Tuning a minibinder against CbpM

The target is the chaperone modulatory protein CbpM from Rhodomicrobium.

Target sequence: MMIGETEIVARFRLDEKVLQRWIAAGWVKPRRGPEGFLFDETDVARTHFLCDLSYDMDLGDEEMTMVLSLVDQLHGARALLRAMTEAVHRQPDPVREAILTHVRVVVTPRD

Starting binder sequence: MSAEAALALFEHVLRKQGRKMDEEEKEYLKNLFEELMREVDEEEGEQSEQVLLERAVLTLIFRFFEYLREKRRRRRRR

Backbone model:
């Protein structure tokens, strides 16, 4: 389900210039439609998040960039870990056990 | 690791205000961050992981600033 730019502006009481700046910065990435940008559920949630940071918490652009970087880093690391875990799970039992044994060695306290 | 990125964010924000976190505040932030990440791991809803992480980070910011406000108000109670 997609909603247009006008509905987003009305829903969040957002300045159109601010929204355009966020899109240009890549902080929200709606799909381009024939009559303007179209926002799916993820885009709406991201826009809501940006509004909370900017208007409710009064964060400036530097702080917003750091927050979005933090979210991106967490998402990327978790996606990578999930992919690695799935790959390990697909291995034959001896290979999987060898990997898990090595992982336990690395995680075990050092000194 | 990821808690260290959260620490860097708050150190940046506070440094612009001429403030610095003490060790108690850093420990609180680390514990709060880990609690929120566990809640993300335990979530079984239909929302994407990115949306869950956005909510968790927003909660982190709100709750940590609230903690700092409370602590400054009560600083003689230590």
């Amino acid at each position: 389900m997609m909603i247009g730019e006008t509905e987003i502006v009305a829903r969040f009481r957002l300045d159109e210039k601010v929204l355009q700046r966020w899109i240009a910065a890549g902080w929200v990435k709606p799909r381009r439609g024939p009559e303007g940008f179209l926002f799916d559920e993820t885009d709406v949630a991201r826009t809501h998040f940006l509004c909370d940071l900017s208007y409710d918490m009064d964060l400036g652009d530097e702080e917003m960039t750091m927050v979005l970087s933090l979210v991106d880093q967490l998402h990327g690391a978790r996606a990578l870990l999930r992919a690695m875990t799935e790959a390990v799970h697909r291995q034959p039992d001896p290979v999987r056990e060898a990997i898990l044994t090595h992982v336990r060695v690395v995680v075990t306290p050092r000194d | 690791m990821s808690a260290e990125a959260a620490l860097a964010l708050f150190e940046h924000v506070l440094r612009k205000q001429g403030r610095k976190m003490d060790e108690e505040e850093k420990e609180y932030l680390k514990n709060l961050f880990e609690e929120l990440m566990r809640e993300v791991d335990e979530e079984e809803g239909e929302q994407s992981e990115q949306v869950l992480l956005e909510r968790a980070v927003l909660t982190l910011i709100f709750r940590f600033f609230e903690y700092l406000r409370e602590k400054r108000r009560r600083r003689r109670r230590r």

All structures and effects on binding described here are computed predictions, not measurements.

The first round tries A6E/L9H/F62L. In the binder's first helix, Ala6 grazes target Leu70 and Leu9 rests against Met66 and Val67, while Phe62 in its third helix meets target Met57. Do these substitutions make the association less stable? Yes, it is predicted to be far less stable. No reliable bound arrangement emerges, so contacts cannot explain why, though polar side chains may suit this greasy surface poorly. The starting design remains the running best.

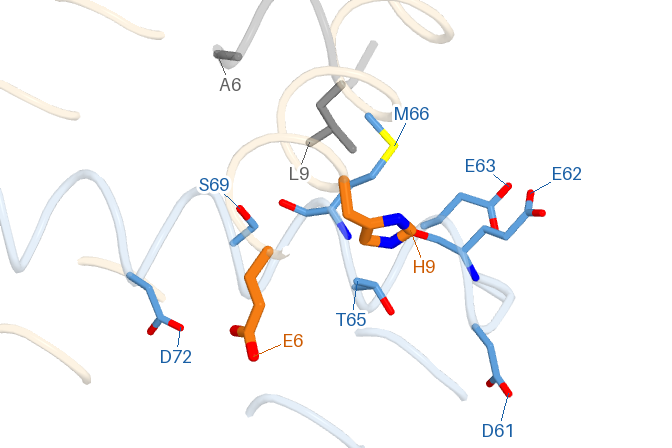
L9H and A6E are laid onto the starting pose near target Glu62, Glu63 and Met66, with old side chains gray, new ones orange and target residues blue. Each close-up shows one of several predicted models, with close polar atoms joined by dashes; only those that persist from model to model count as bonds in the text.

Gln50, in the binder's third helix, lies against target His75. Would Q50E make this a poorer binder? No, it is predicted to be about as good, and the substitution is not kept. Glu50 forms a salt bridge with target Arg46 but also sits near Asp72, so attraction and repulsion may cancel.

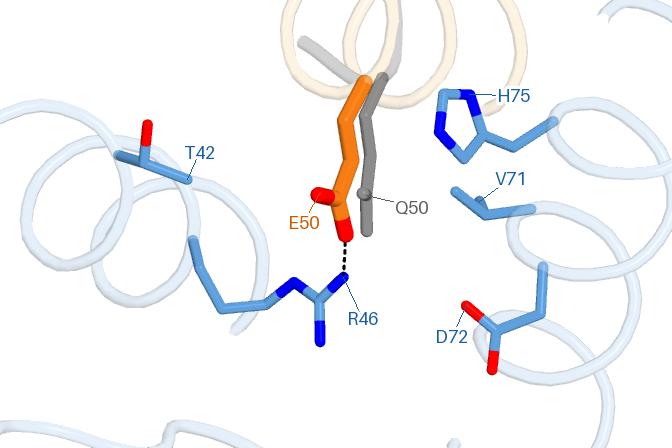
Q50E is shown with target Arg46, Asp72 and His75.

Binder Leu9 touches target Met66 and Val67, and third-helix Ile61 touches target Met57 and Val67. How is binding affected by L9V/I61V? Negatively, the prediction says. Val9 meets target Met66 and Leu70, and Val61 keeps Met57, but neither reaches Val67. Despite some new contacts nearby, the shorter pair probably fills this hydrophobic patch less well.

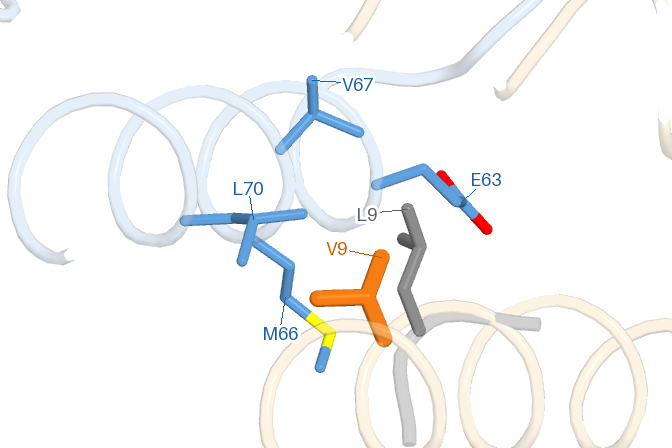
L9V is shown with target Met66, Val67 and Leu70.

Next comes M37E/E49D/L58M. Met37, in the binder's second helix, leans on target Leu74. In the third, Glu49 touches target His75 and pairs with Arg78 and Arg82, while Leu58 lies against target Phe49, Asp52 and Met57. Is the interaction likely to be reinforced? No, it is predicted to be undermined. Asp49 keeps both salt bridges and adds a hydrogen bond to His75, and Met58 adds target Leu53, but Glu37 finds no lasting partner. Uncovering Leu74 is one plausible cause.

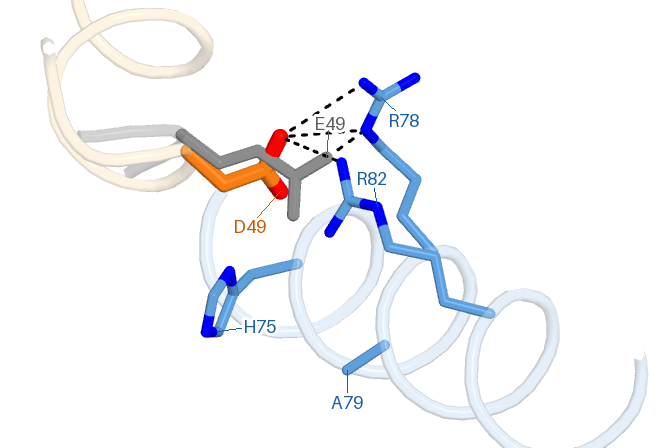
E49D is shown with target His75, Arg78 and Arg82.

Lys16, in the binder's first helix, forms salt bridges with target Glu62 and Glu63. Which binds more strongly, K16G or the running best? Neither, as they are predicted to be equivalent, and Lys16 stays. Glycine gives up both bridges, while binder Gln50 gains a hydrogen bond to target His75. The bridges may be worth little, as is common where water competes for charged groups.

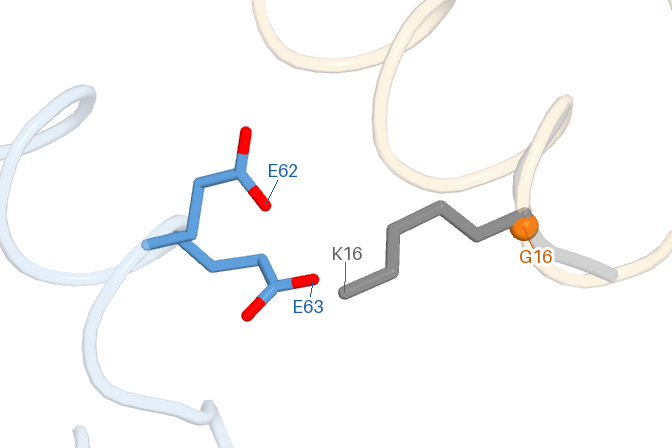
K16G is shown with target Glu62 and Glu63.

The binder's first-helix His12 sits against target Met66, and its second-helix Val40 just brushes target Arg78. Does H12S/V40I make the association less stable? Yes, predicted stability falls. Ser12 still touches Met66 and Ile40 settles against Arg78, but binder Gln50 and Leu58 lose target His75 and Met57, respectively. That suggests a subtle shift in how the binder sits.

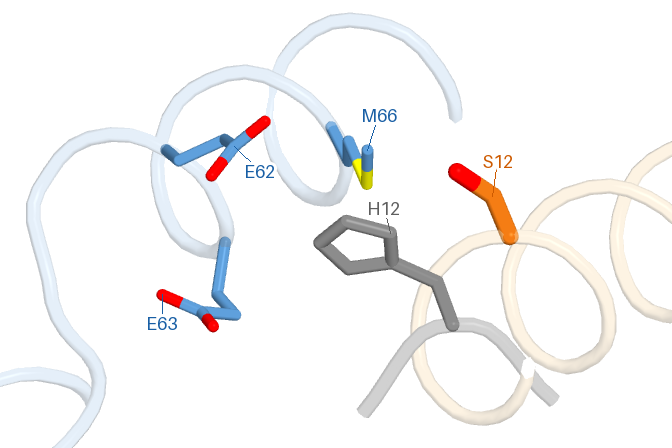
H12S is shown with target Glu62, Glu63 and Met66.

The binder's first-helix Ala8 grazes target Met66, its Met37 touches target Leu74, and its third-helix Val57 nestles against target Leu70 and Val71. Suppose A8S/M37Y/V57W were present: would the binder be poorer? Yes, it is predicted to be far poorer, with no dependable placement on the target. Tryptophan may be too bulky for valine's space, but this round cannot separate the substitutions.

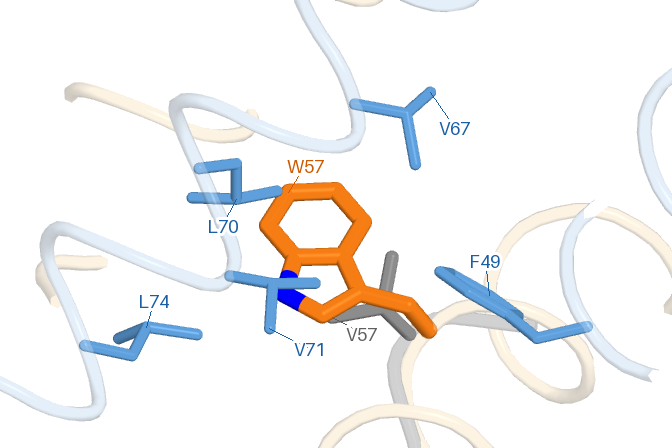
V57W is laid onto the earlier design's pose near target Val67, Leu70, Val71 and Leu74.

Binder Phe62 rests on target Met57. How is binding affected by F62R? Positively, according to the prediction, and this variant becomes the running best. Arg62 retains Met57 and adds salt bridges to target Asp52 and Asp56. Arginine probably suits the spot because its hydrocarbon stem can cover the methionine while its charged tip reaches the acids.

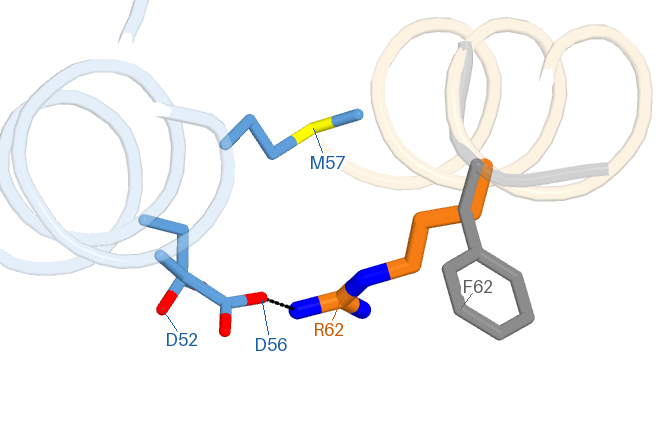
F62R is shown with target Asp52, Asp56 and Met57.

At the binder's N terminus, Met1 skims target Ala77 and Ser2 has no regular partner, while binder Glu49 engages target His75, Arg78 and Arg82. Is M1S/S2G/E49D likely to reinforce the interaction? Yes, it is predicted to, and all three substitutions join the running best. Ser1 makes no lasting contact, and Gly2 only grazes target Leu70 and Leu74. Asp49 keeps both salt bridges and hydrogen-bonds to His75. The shorter acid may fit better, although it is not tested alone and also appeared in an earlier losing combination.

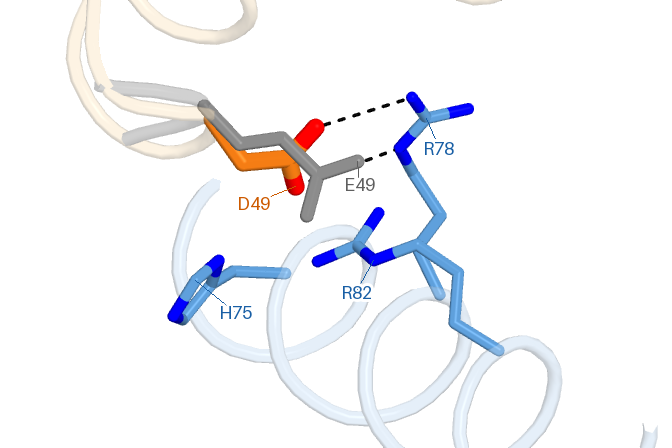
E49D appears beside target His75, Arg78 and Arg82.

Binder Lys16 pairs with target Glu62 and Glu63, Asp49 holds the target's histidine and arginines, and Leu58 touches target Phe49, Asp52 and Met57. Which binds more strongly, K16D/D49A/L58E or the running best? The running best is predicted to. Ala49 loses the salt bridges and hydrogen bond, while Asp16 and Glu58 land near target Glu63 and Asp52, respectively. Lost attraction and added repulsion could both contribute.

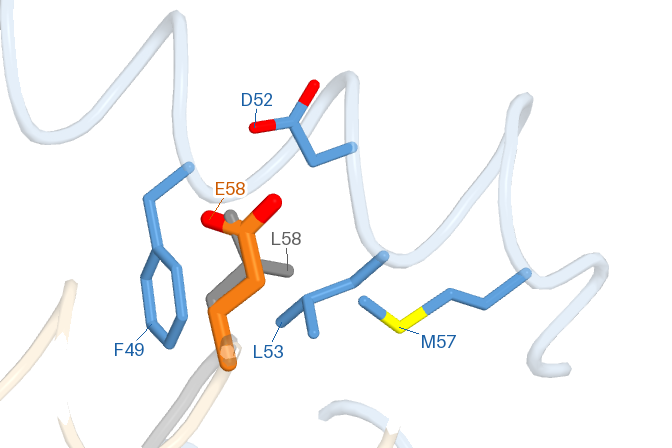
L58E is shown with target Phe49, Asp52 and Met57.

Binder Ala8 makes only glancing contact with target Met66. Does A8S alone destabilize the association? No, predicted stability is about the same, and alanine stays. Serine is just as peripheral, which suggests that the earlier setback with A8S/M37Y/V57W came from one or both aromatic substitutions.

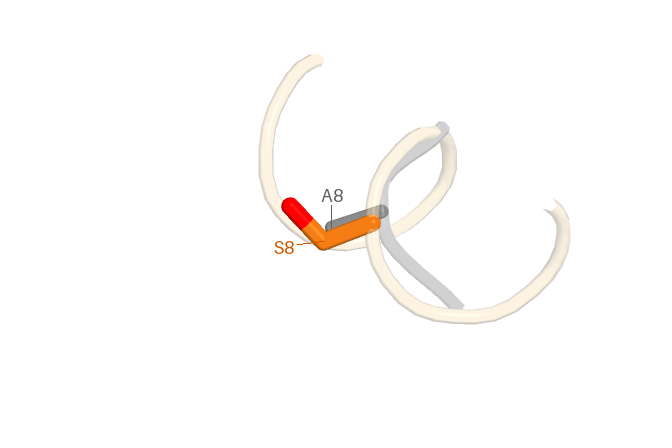
A8S is shown with no target residue close enough to draw.

Binder Gln50 still lies against target His75. Would Q50E make the current design a poorer binder? No, the prediction is again about level, and glutamine stays. This time Glu50 keeps His75 while bridging to target Arg46, so the contacts do not explain the lack of a gain.

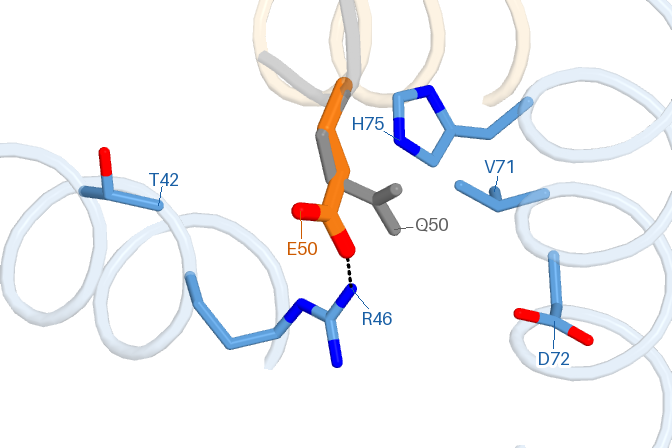
Q50E appears among target Thr42, Arg46, Asp72 and His75.

Binder Lys16 pairs with target Glu62 and Glu63, and binder Arg62 with target Asp52 and Asp56 while touching Met57. How is binding affected by K16R/R62F? It is predicted to weaken. Arg16 preserves its bridges, but Phe62 keeps only Met57, and binder His12 and Gln50 slip off target Glu63 and His75. Since F62R helped on its own, reversing it is the likelier cause.

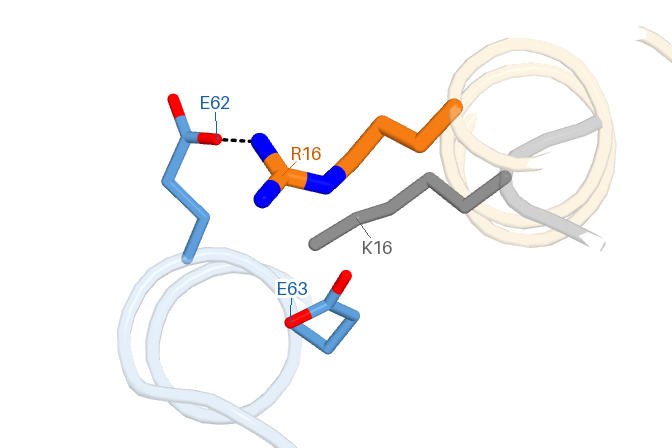
K16R is shown with target Glu62 and Glu63.

Binder His12 touches target Glu63 and Met66, third-helix Leu53 fits against target Leu74, His75 and Arg78, and Arg62 holds the target's two aspartates. Is H12T/L53W/R62I likely to reinforce the interaction? No, it is predicted to undermine it severely. Thr12 keeps only Met66, and Ile62 only target Met57. Trp53 retains leucine's partners, but nearby binder Asp49 loses its hydrogen bond to His75 and its bridge to Arg78. Crowding there may compound the loss of charge at position 62.

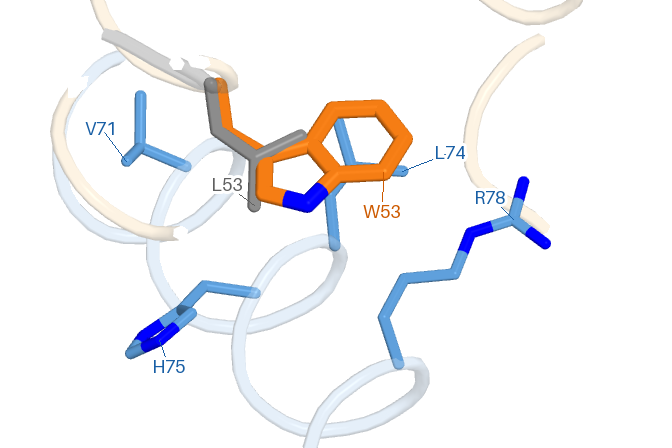
L53W is shown with target Leu74, His75 and Arg78.

In the binder's third helix, Val51 touches target Ala45, and Ile61 touches target Met57 and Val67. How does V51R/I61P rank against the running best? The running best is predicted to bind far more strongly. The variant has no trustworthy bound structure to inspect. Proline lacks the backbone hydrogen that a helix needs and may distort this one, though Arg51 could also contribute.

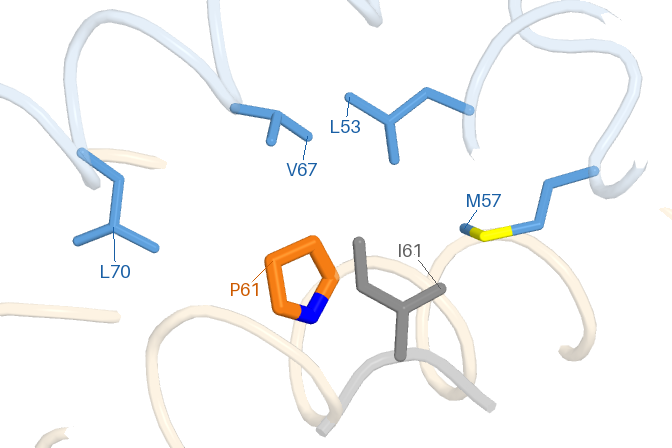
I61P is shown with target Leu53, Met57, Val67 and Leu70.

Binder Leu53 sits against target Leu74, His75 and Arg78. Does L53M make the association less stable? Yes, the modelled association weakens. Met53 touches target Val71 and Leu74 but leaves His75 and Arg78, and binder Asp49 loses its hydrogen bond to His75. That bond also vanished in the tryptophan variant, so leucine's compact, branched shape seems to matter beyond its greasiness.

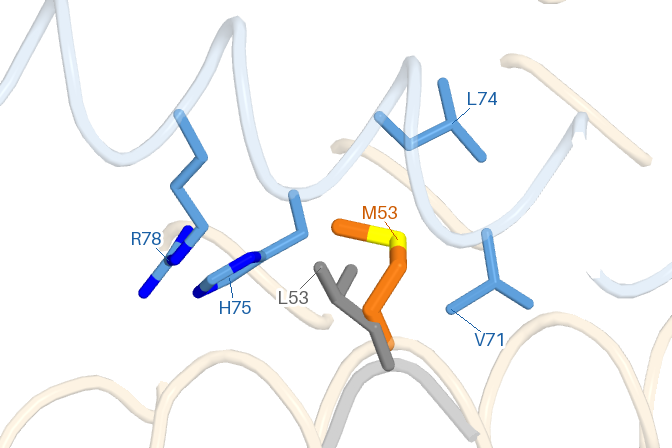
L53M is shown with target Val71, Leu74, His75 and Arg78.

Binder Gly2 skims target Leu70 and Leu74, and binder Leu9 rests on target Met66 and Val67. Suppose G2R/L9F were present: would the binder be poorer? No, it is predicted to be about as good, and neither substitution is kept. Arg2 lies against Leu74, while Phe9 adds target Leu59 and Glu63. There appears to be room for a larger hydrophobe, but the extra contacts bring no evident benefit.

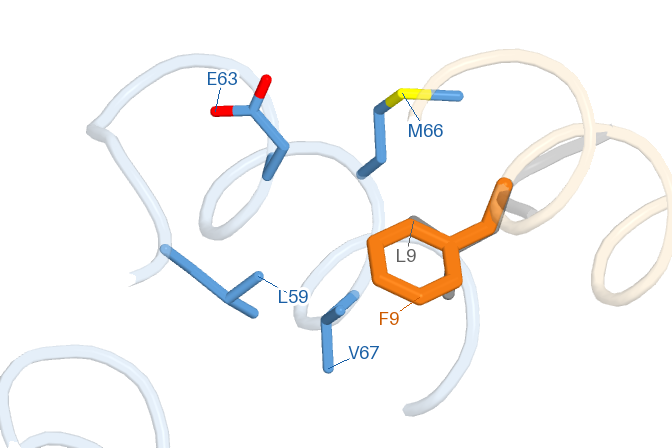
L9F is shown with target Leu59, Glu63, Met66 and Val67.

In the binder's third helix, Glu54 touches target Phe49 and forms a salt bridge with Arg46, while Leu58 lies against target Phe49, Asp52 and Met57. How is binding affected by E54M/L58K? It is predicted to improve, and the pair enters the running best. Met54 gives up the bridge but spreads across target Ala45, Arg46, Phe49 and Val71. Lys58 keeps leucine's partners and adds a salt bridge to Asp52. Elsewhere, binder His12 gains a hydrogen bond to target Glu62. Broader hydrophobic contact, better charge matching or both could be responsible.

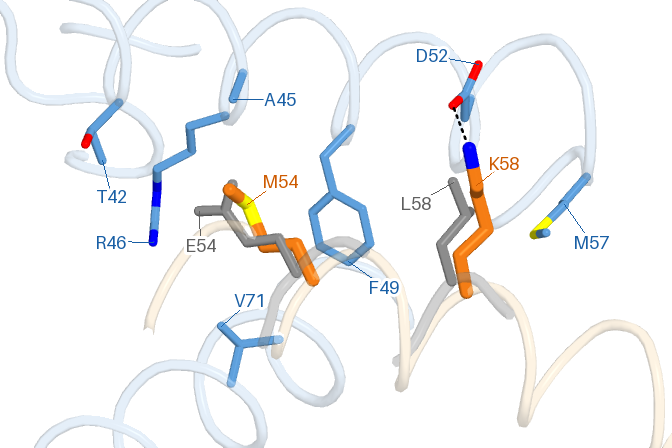
E54M and L58K are shown with target Ala45, Arg46, Phe49, Asp52, Met57 and Val71.

Thr59, also in the binder's third helix, has no consistent contact with the target. Is T59E likely to reinforce the interaction? No, it is predicted to leave it much as it is, and threonine stays. Glu59 finds no partner either, which probably explains the indifference, although binder Arg62 drifts off target Met57.

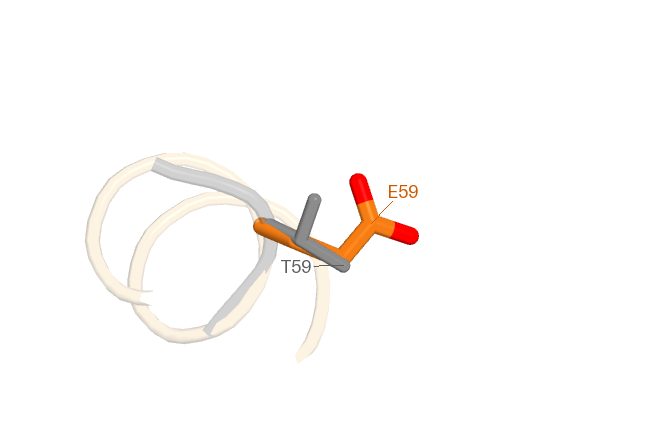
T59E is shown with no target residue near enough to draw.

The best design overall carries M1S/S2G/E49D/E54M/L58K/F62R. It is predicted to bind far better than the starting design, with a confidently modelled interface.

Final binder sequence: SGAEAALALFEHVLRKQGRKMDEEEKEYLKNLFEELMREVDEEEGEQSDQVLLMRAVKTLIRRFFEYLREKRRRRRRR

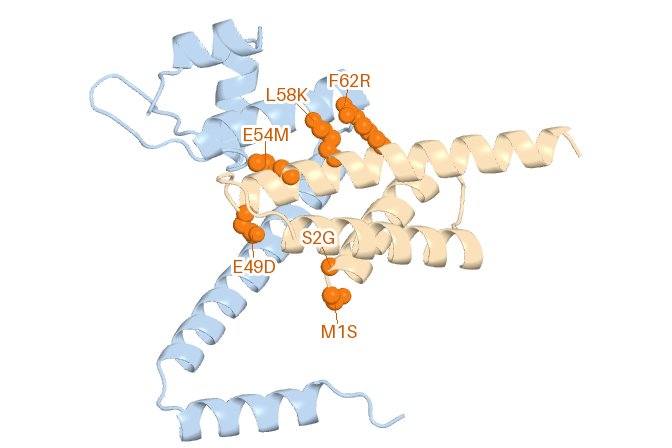
The final complex is shown with the target pale blue, the binder pale orange and side chains that differ from the start as orange spheres.

The predictions favor a binder whose third helix lays hydrophobic side chains along the target's Phe49, Met57, Val67, Leu70, Val71 and Leu74. Binder Leu53, Met54, Val57 and Ile61 form that strip, supported by Leu9, Phe33 and Met37 from the other helices. Shape appears to count, most clearly at position 53, where even methionine does worse than leucine.

Around the strip, the predictions favor complementary charges: an acid at binder position 49 facing target Arg78 and Arg82, and long basic side chains at 58 and 62 near target Asp52 and Asp56. Only Arg62 shows its benefit in isolation, and in the final model it keeps just its Met57 contact, with Lys58 bridging to Asp52. Salt bridges from binder positions 16 and 50 seem to add little.

The predictions disfavor combinations that put polar residues at binder positions 9 or 37, shorten 9 and 61 together, place tryptophan at 53 or 57, set acids beside the target's acids, or introduce proline into the third helix. Each of those warnings comes from several substitutions made together, so the blame for any single one remains an inference.